Interviewer: The target is a tyrosine-type recombinase/integrase from Actinomycetota.

Target sequence: MYRRLGSGAVRAILCLLVSSGARAQELLSMTTGDVDWGRQRVCLISKGTRNREWVAACPGFFWWLARYLTERGPVGPADPLWVTLRPPSRPLNYQALRAVIVRVNERLKTNLVLHDMRHTCALRLASDPEIPITDVQTHMRHRHLSSTEVYLVARPEEVIERVQAHQRGGKREPRVRTAWSYDPADLDVLLGGKSR

Starting minibinder: DDDDDDDDEDDISNMTREEYLDELMKIAVKLRKVIPGFDAKLFFRSQLKAFLELGGDGSEAIILEALEEFQKYLDAQ

Computed backbone of the complex, before any changes:
């Protein structure tokens, strides 16, 4: 008999997998202290004991995580993040996580696969024209840019159309990453530090 | 009976802004009771900002006004 997590935890897990790109092992090893509620980021430790890295997670993750933790009760920062709610509470393991995905698929008539959730995360980010591929690489924690490049969909005609629109004076302001304003000389540094 | 949970969770997608704010205030206070050192105002601000940006309105003035209301809510607790 598998111990039940509650629907809040299940929804939080799905949000985390698809938005942060966390691998299953990384998710399972999280503690409550690995959640930065205010900056909406999570700390993940790579398989093989690499770096601790903070990555963004979607607002839905924190919303559902909050419901799960209020149902779970008081926690300390070193406590495992994912535990079963029926006593005796136990940390979630890989087989239990697979069982969660199977159960979700049965209820929703879907065919979700754990490793594909991280793939979906990368693809969604790479498809957003406002996100540079190097930011996707950083978020996915890809050591090599070529790992990120497999998600690029090369649409030369779309690129040509956007460049032509820019050249015709149909420019729009670039999406500002943090609402920064800069003087044109700073733009030259960003673009032309290598051309000047 | 797992079916009952599904009905409750669907209500969130149909919330008005006022209903969302009320729920957000309540969950922030509850979470503060279970997580030592939880910064309820920072959480409230971050969640509200994300909600407003989905609706295309990330006005800092709206966020600041809601934070003042949340501070009053916290003071009444």
């Amino acid at each position: 008999m598998y111990r039940r997590l509650g629907s809040g935890a299940v929804r939080a897990i799905l949000c985390l997998l698809v938005s942060s790109g966390a691998r299953a092992q990384e998710l399972l090893s999280m503690t409550t202290g690995d959640v930065d509620w205010g900056r909406q980021r999570v700390c993940l430790i790579s398989k093989g004991t690499r770096n601790r890295e903070w990555v963004a997670a979607c607002p839905g993750f924190f919303w559902w995580l909050a419901r799960y933790l209020t149902e779970r009760g008081p926690v300390g920062p070193a406590d495992p993040l994912w535990v079963t709610l029926r006593p005796p509470s136990r940390p979630l393991n890989y087989q239990a996580l697979r069982a969660v995905i199977v159960r979700v698929n049965e209820r929703l008539k879907t065919n979700l696969v754990l490793h594909d959730m991280r793939h979906t995360c990368a693809l969604r980010l790479a498809s957003d024209p406002e996100i540079p591929i190097t930011d996707v690489q950083t978020h996915m924690r890809h050591r090599h840019l070529s790992s990120t490049e497999v998600y690029l969909v090369a649409r030369p005609e779309e690129v040509i159309e956007r460049v032509q629109a820019h050249q015709r004076g149909g420019k729009r302001e670039p999406r500002v990453r943090t609402a920064w304003s800069y003087d044109p000389a700073d733009l030259d540094v960003l673009l032309g530090g290598k051309s000047r | 009976d797992d079916d009952d949970d599904d009905d409750d969770e669907d209500d969130i997608s149909n919330m008005t802004r006022e209903e969302y704010l009320d729920e957000l205030m309540k969950i922030a206070v509850k979470l503060r009771k279970v997580i030592p050192g939880f910064d309820a105002k920072l959480f409230f601000r971050s969640q509200l900002k994300a909600f407003l940006e989905l609706g295309g309105d990330g006005s800092e003035a709206i966020i600041l006004e809601a934070l003042e209301e949340f501070q009053k809510y916290l003071d009444a607790q």

Designer: Every structure and binding effect discussed here is computed rather than measured.

Interviewer: The first round changes the binder's Asp6 to Glu and Glu9 to Arg. What happens?

Designer: The design ranks about level with the start, which remains the incumbent. Neither position, both in the first helix, has a steady target contact beforehand. Glu6 now just grazes the target's Arg107, and Arg9 finds no lasting partner.

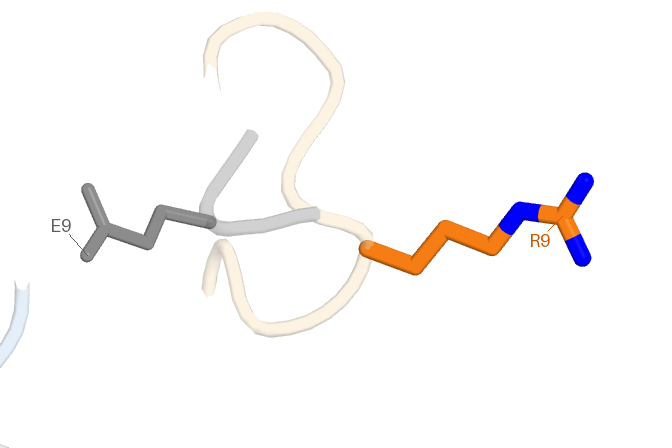
Glu9 to Arg, with the old binder overlaid on the new pose, old side chain gray and new orange; target residues, blue in close-ups, are too distant to appear. Here and below, any dashes link polar atoms that lie close in one sampled model; only those that persist from model to model count as bonds in the text.

Interviewer: What about Asp6 to Gln with Leu31 to Trp?

Designer: It ranks far worse, and no reliable pose emerges. Asp6 has no steady contact to lose, but Leu31, in the second helix, nestles against the target's Trp37, Ala66, Leu69 and Thr70. I suspect an indole is too bulky there, though the mutations aren't separated.

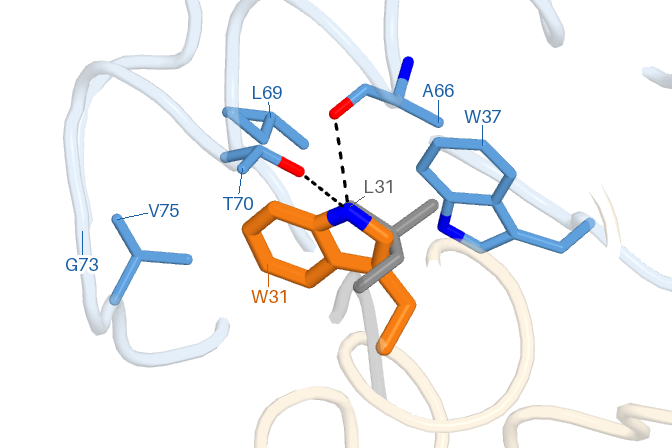
Leu31 to Trp, with the target's Trp37, Ala66, Leu69 and Thr70.

Interviewer: And Ile27 to Val with Ser46 to Ala?

Designer: Predicted affinity is essentially unchanged, so the incumbent stays. Ile27, in the second helix, rests on the target's Trp63 and Arg67, whereas the shorter valine only brushes Ala66 and Arg67. In the third helix, Ala46 gives up serine's hydrogen bond to the target's Gly38 backbone but still meets Gln40. That bond appears dispensable.

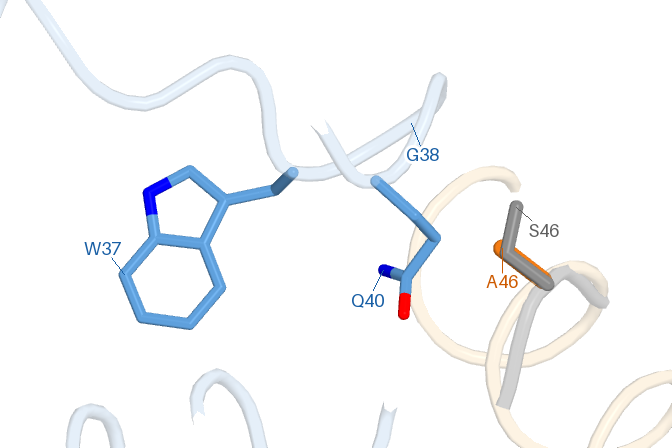
Ser46 to Ala, beside the target's Trp37, Gly38 and Gln40.

Interviewer: How do Glu9 to Phe and Ile35 to Val fare?

Designer: They rank about the same and aren't kept. The pose shifts, Phe9 lies against the target's Arg11, and both it and the binder's Asp8 make backbone hydrogen bonds with that arginine. Meanwhile, loop position 35 trades packing against the target's Trp37 for glancing contact with Trp37, Leu69 and Val75. Gains and losses may cancel.

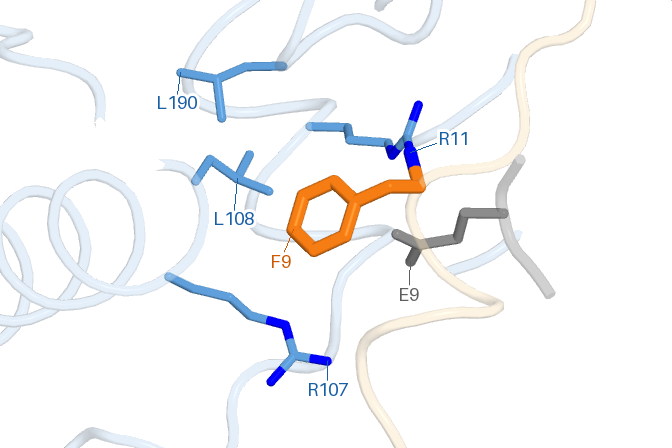
Glu9 to Phe near the target's Arg11 and Arg107, with the old binder overlaid on the new pose.

Interviewer: Next comes Val34 to Gly with Phe43 to Ile.

Designer: That ranks much worse, without a trustworthy pose. Val34 ends the second helix, sitting against the target's Gly73 and Pro74 and forming a backbone-to-backbone hydrogen bond with Val75. Phe43, in the third helix, leans on Trp37. Glycine removes a side chain and loosens the backbone, while isoleucine removes an aromatic ring. Either could be responsible.

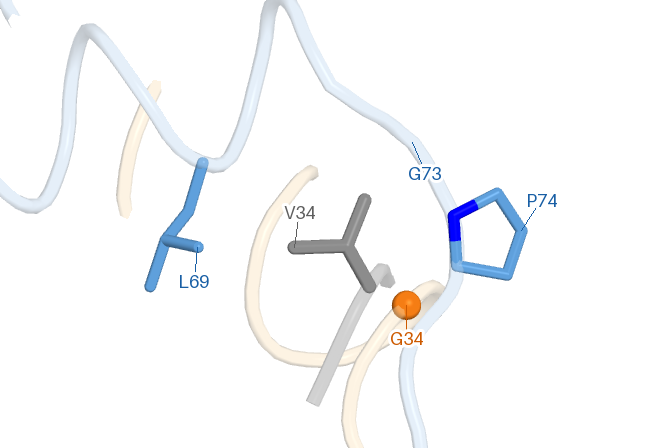
Val34 to Gly, with the target's Leu69, Gly73 and Pro74.

Interviewer: What do Asp2 to Glu and Lys30 to Arg do?

Designer: Predicted affinity holds steady, and the incumbent stands. Near the binder's N-terminus, Glu2 drops aspartate's faint contact with the target's Arg4. In the second helix, Arg30 lies against the target's Thr70 as lysine does, so either long, positive side chain seems to fit.

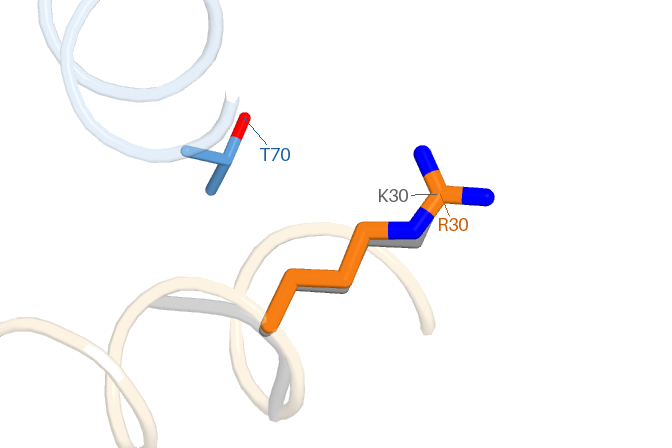
Lys30 to Arg, next to the target's Thr70.

Interviewer: And Leu24 to Val with Leu42 to Met?

Designer: Predicted affinity is far lower. Yet position 24, in the second helix, still touches the target's Trp63, and position 42, in the third, still touches Gly38, so the contacts don't explain it. Valine branches close to the backbone and favors helices less than leucine, which might contribute.

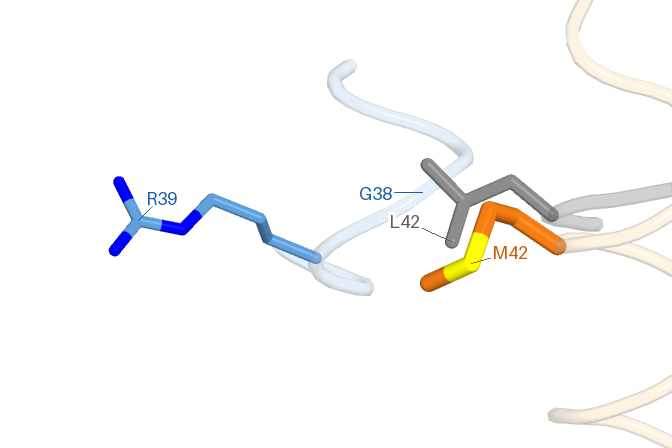
Leu42 to Met, by the target's Gly38 and Arg39.

Interviewer: What follows from Asp5 to Glu and Glu9 to Lys?

Designer: The ranking hardly moves, and neither is retained. These first-helix positions lack steady target contacts before and after. Nearby, the binder's Asp7 gains a hydrogen bond to the target's Ser7, and its Asp10 a backbone hydrogen bond with Trp63, without evident benefit.

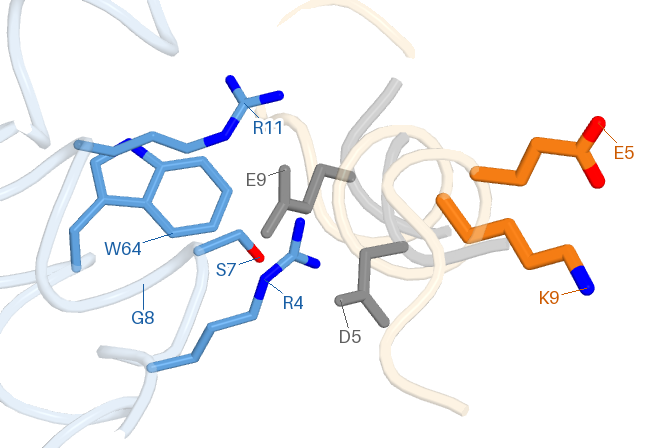
Glu9 to Lys and Asp5 to Glu, with the target's Arg4, Ser7, Arg11 and Trp64.

Interviewer: How about Leu24 to Ile with Ser46 to Asp?

Designer: This pair ranks far below the incumbent. Ile24 still meets the target's Trp63, and Asp46 keeps Gln40 but loses the bond to Gly38. Elsewhere, the binder's Ile27 loses Arg67 and its Leu31 loses Leu69. Alanine also forfeits the Gly38 bond, so likelier causes are a charge pressed against the target or another early-branching side chain at 24.

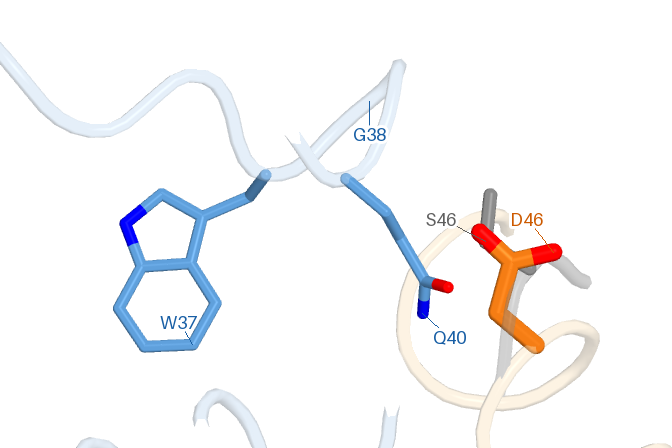
Ser46 to Asp, with the target's Trp37, Gly38 and Gln40.

Interviewer: Now Tyr20 to Arg and Leu42 to Phe?

Designer: Predicted affinity is much lower. Tyr20, in the second helix, packs against the target's Trp63, while arginine holds no steady contact. Phe42 stays on Gly38. The pose moves, and a new salt bridge from the binder's Asp5 to the target's Arg107 doesn't compensate. Losing the aromatic pairing may matter, though both replacements of Leu42 also accompany large drops.

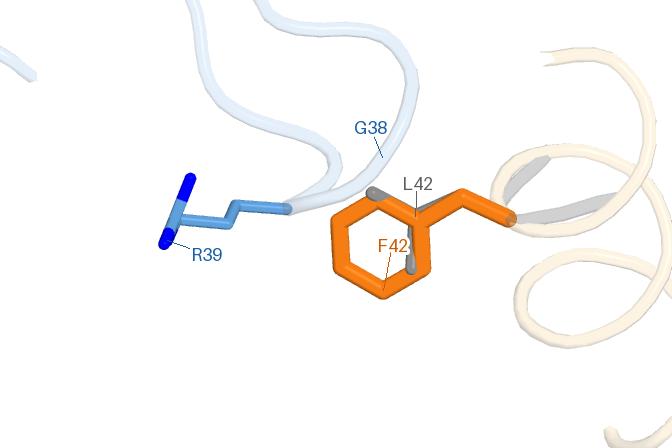
Leu42 to Phe, near the target's Gly38 and Arg39.

Interviewer: What happens with Phe38 to Leu and Ser46 to Ala?

Designer: Predicted affinity is higher, and this becomes the incumbent. The binder's Leu38, in the loop between the second and third helices, keeps phenylalanine's contact with the target's Trp37. Ala46 again keeps Gln40 without the Gly38 bond. The binder's Val34 now also reaches Leu69 and Thr70, and its Phe43 reaches Phe62. Smaller side chains may let their neighbors settle closer, but neither mutation is tested alone.

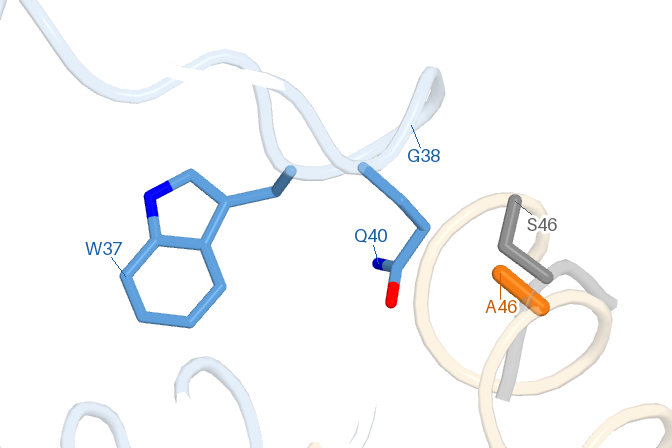
Ser46 to Ala, alongside the target's Trp37, Gly38 and Gln40.

Interviewer: On that design, what do Asp3 to Asn and Phe43 to Trp give?

Designer: A design that ranks worse. Position 3, in the N-terminal loop, has no steady contact either way. Trp43 keeps the target's Trp37 but exchanges Phe62 for Ala66, and the binder's Leu31 loses Leu69. The larger ring probably disturbs the surrounding packing.

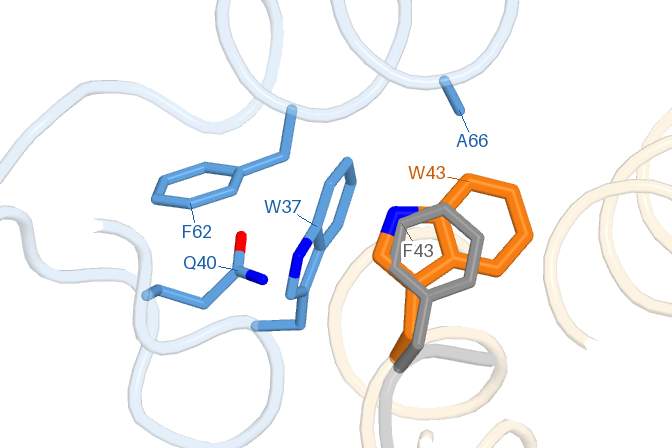
Phe43 to Trp, among the target's Trp37, Gln40, Phe62 and Ala66.

Interviewer: And Leu31 to Tyr with Ile35 to Lys?

Designer: They rank far worse, leaving no dependable pose. In the incumbent both residues touch the target's Trp37, with Leu31 also against Ala66 and Leu69. A larger ring and a positive charge plausibly both suit this nonpolar patch poorly.

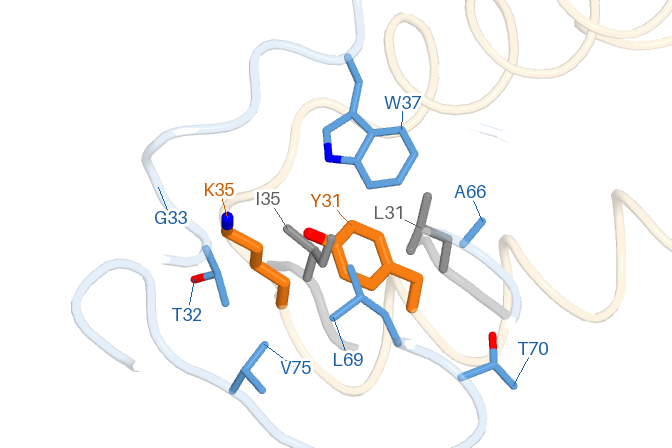
Leu31 to Tyr and Ile35 to Lys, with the target's Trp37, Ala66, Leu69 and Thr70.

Interviewer: What about Lys30 to Arg with Leu31 to Ser?

Designer: Predicted affinity ends up far lower. Arg30 keeps the target's Thr70, but Ser31 loses Trp37 and Leu69 and only skims Ala66 and Thr70. The pose shifts, bringing the binder's Ile35 onto Leu69 and its Asp2 into a salt bridge with Arg4. Since Arg30 appears tolerated earlier, the likely cause is a small, polar serine leaving leucine's space unfilled.

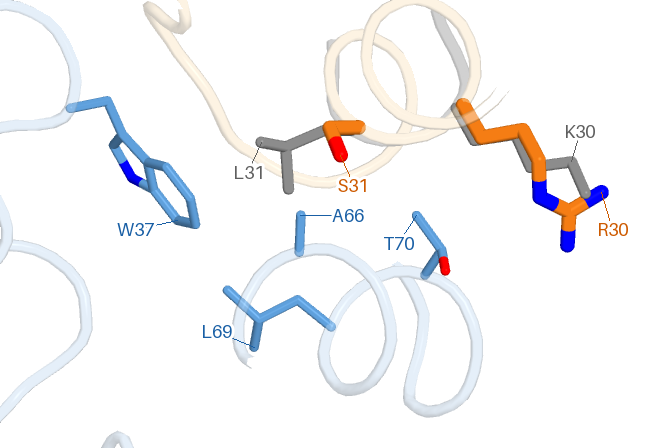
Leu31 to Ser and Lys30 to Arg, facing the target's Trp37, Ala66, Leu69 and Thr70.

Interviewer: How do Ile12 to Pro and Ile27 to Leu compare?

Designer: They rank better, and both enter the new incumbent. Pro12, in the loop after the first helix, preserves contact with the target's Trp63. Leu27 keeps Trp63 and Arg67 and adds Ala66. The binder's Asp10 gains packing against Arg67 and a backbone hydrogen bond with Trp63, and its Asp11 meets Trp64, although its Glu23 leaves Trp63. Proline may stiffen the loop while leucine fits the target's helix more fully, but the credit can't be divided.

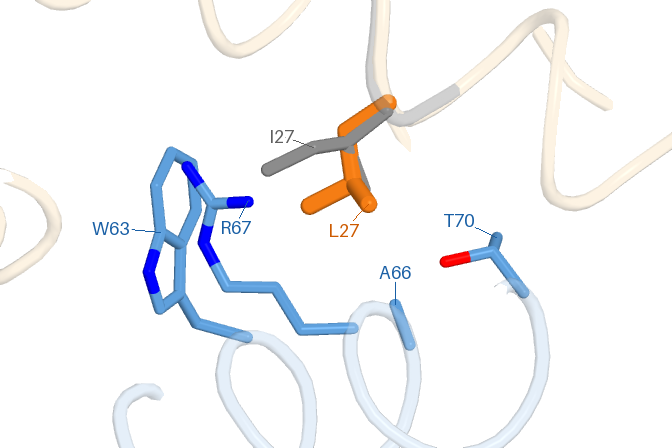
Ile27 to Leu, against the target's Trp63, Ala66, Arg67 and Thr70.

Interviewer: And Leu24 to Tyr with Leu31 to Phe?

Designer: The result ranks far worse. Tyr24 loses the target's Trp63, while Phe31 retains Trp37, Ala66 and Leu69 but loses Thr70. In the shifted pose, the binder's Asp10 loses its packing and salt bridge with Arg67, and its Asp11 leaves Trp64. New contacts, including a salt bridge from its Asp6 to Arg107, don't make up for this. The rings may push the second helix out of place.

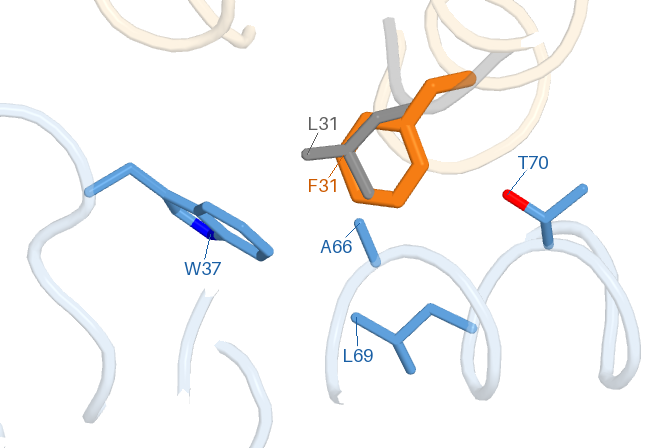
Leu31 to Phe, with the target's Trp37, Ala66, Leu69 and Thr70.

Interviewer: Which design is best overall?

Designer: The incumbent carrying Ile12 to Pro, Ile27 to Leu, Phe38 to Leu and Ser46 to Ala. It ranks better than the start, and its interface is confidently predicted.

Final sequence: DDDDDDDDEDDPSNMTREEYLDELMKLAVKLRKVIPGLDAKLFFRAQLKAFLELGGDGSEAIILEALEEFQKYLDAQ

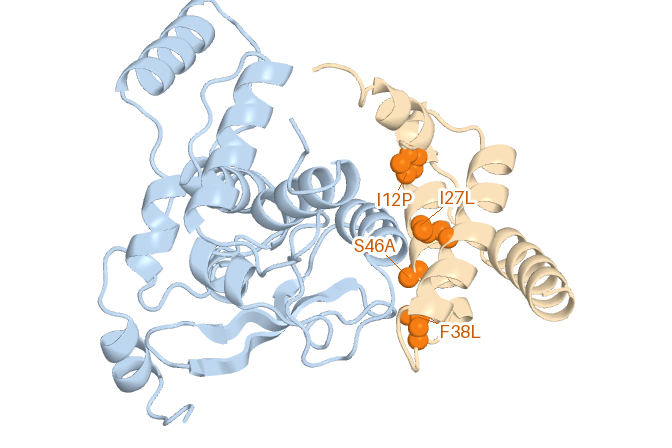
The whole final complex, target pale blue and binder pale orange, with side chains that differ from the start as orange spheres.

Interviewer: So what does this target want from a binder?

Designer: The predictions favor closely fitted nonpolar side chains around two target tryptophans. Trp63 takes the binder's Pro12, Tyr20, Leu24 and Leu27. Trp37 takes Leu31, Ile35, Leu38 and Phe43, with Leu31 also spanning Ala66, Leu69 and Thr70. The binder's Val34 covers the neighboring target loop, and a small, uncharged residue suits position 46, against Gln40.

At the edge, the binder's Asp8 and Asp10 form salt bridges with the target's Arg11 and Arg67. Positions 5 and 9 seem permissive, and 30 accepts lysine or arginine.

With the caveat that mutations always come in pairs, the predictions favor keeping leucine at 24, 31 and 42, and phenylalanine at 43. They argue against rings or serine at 31, glycine at 34, and charges at 20, 35 or 46. Extra salt bridges at the edge don't appear to rescue disturbed packing at the center.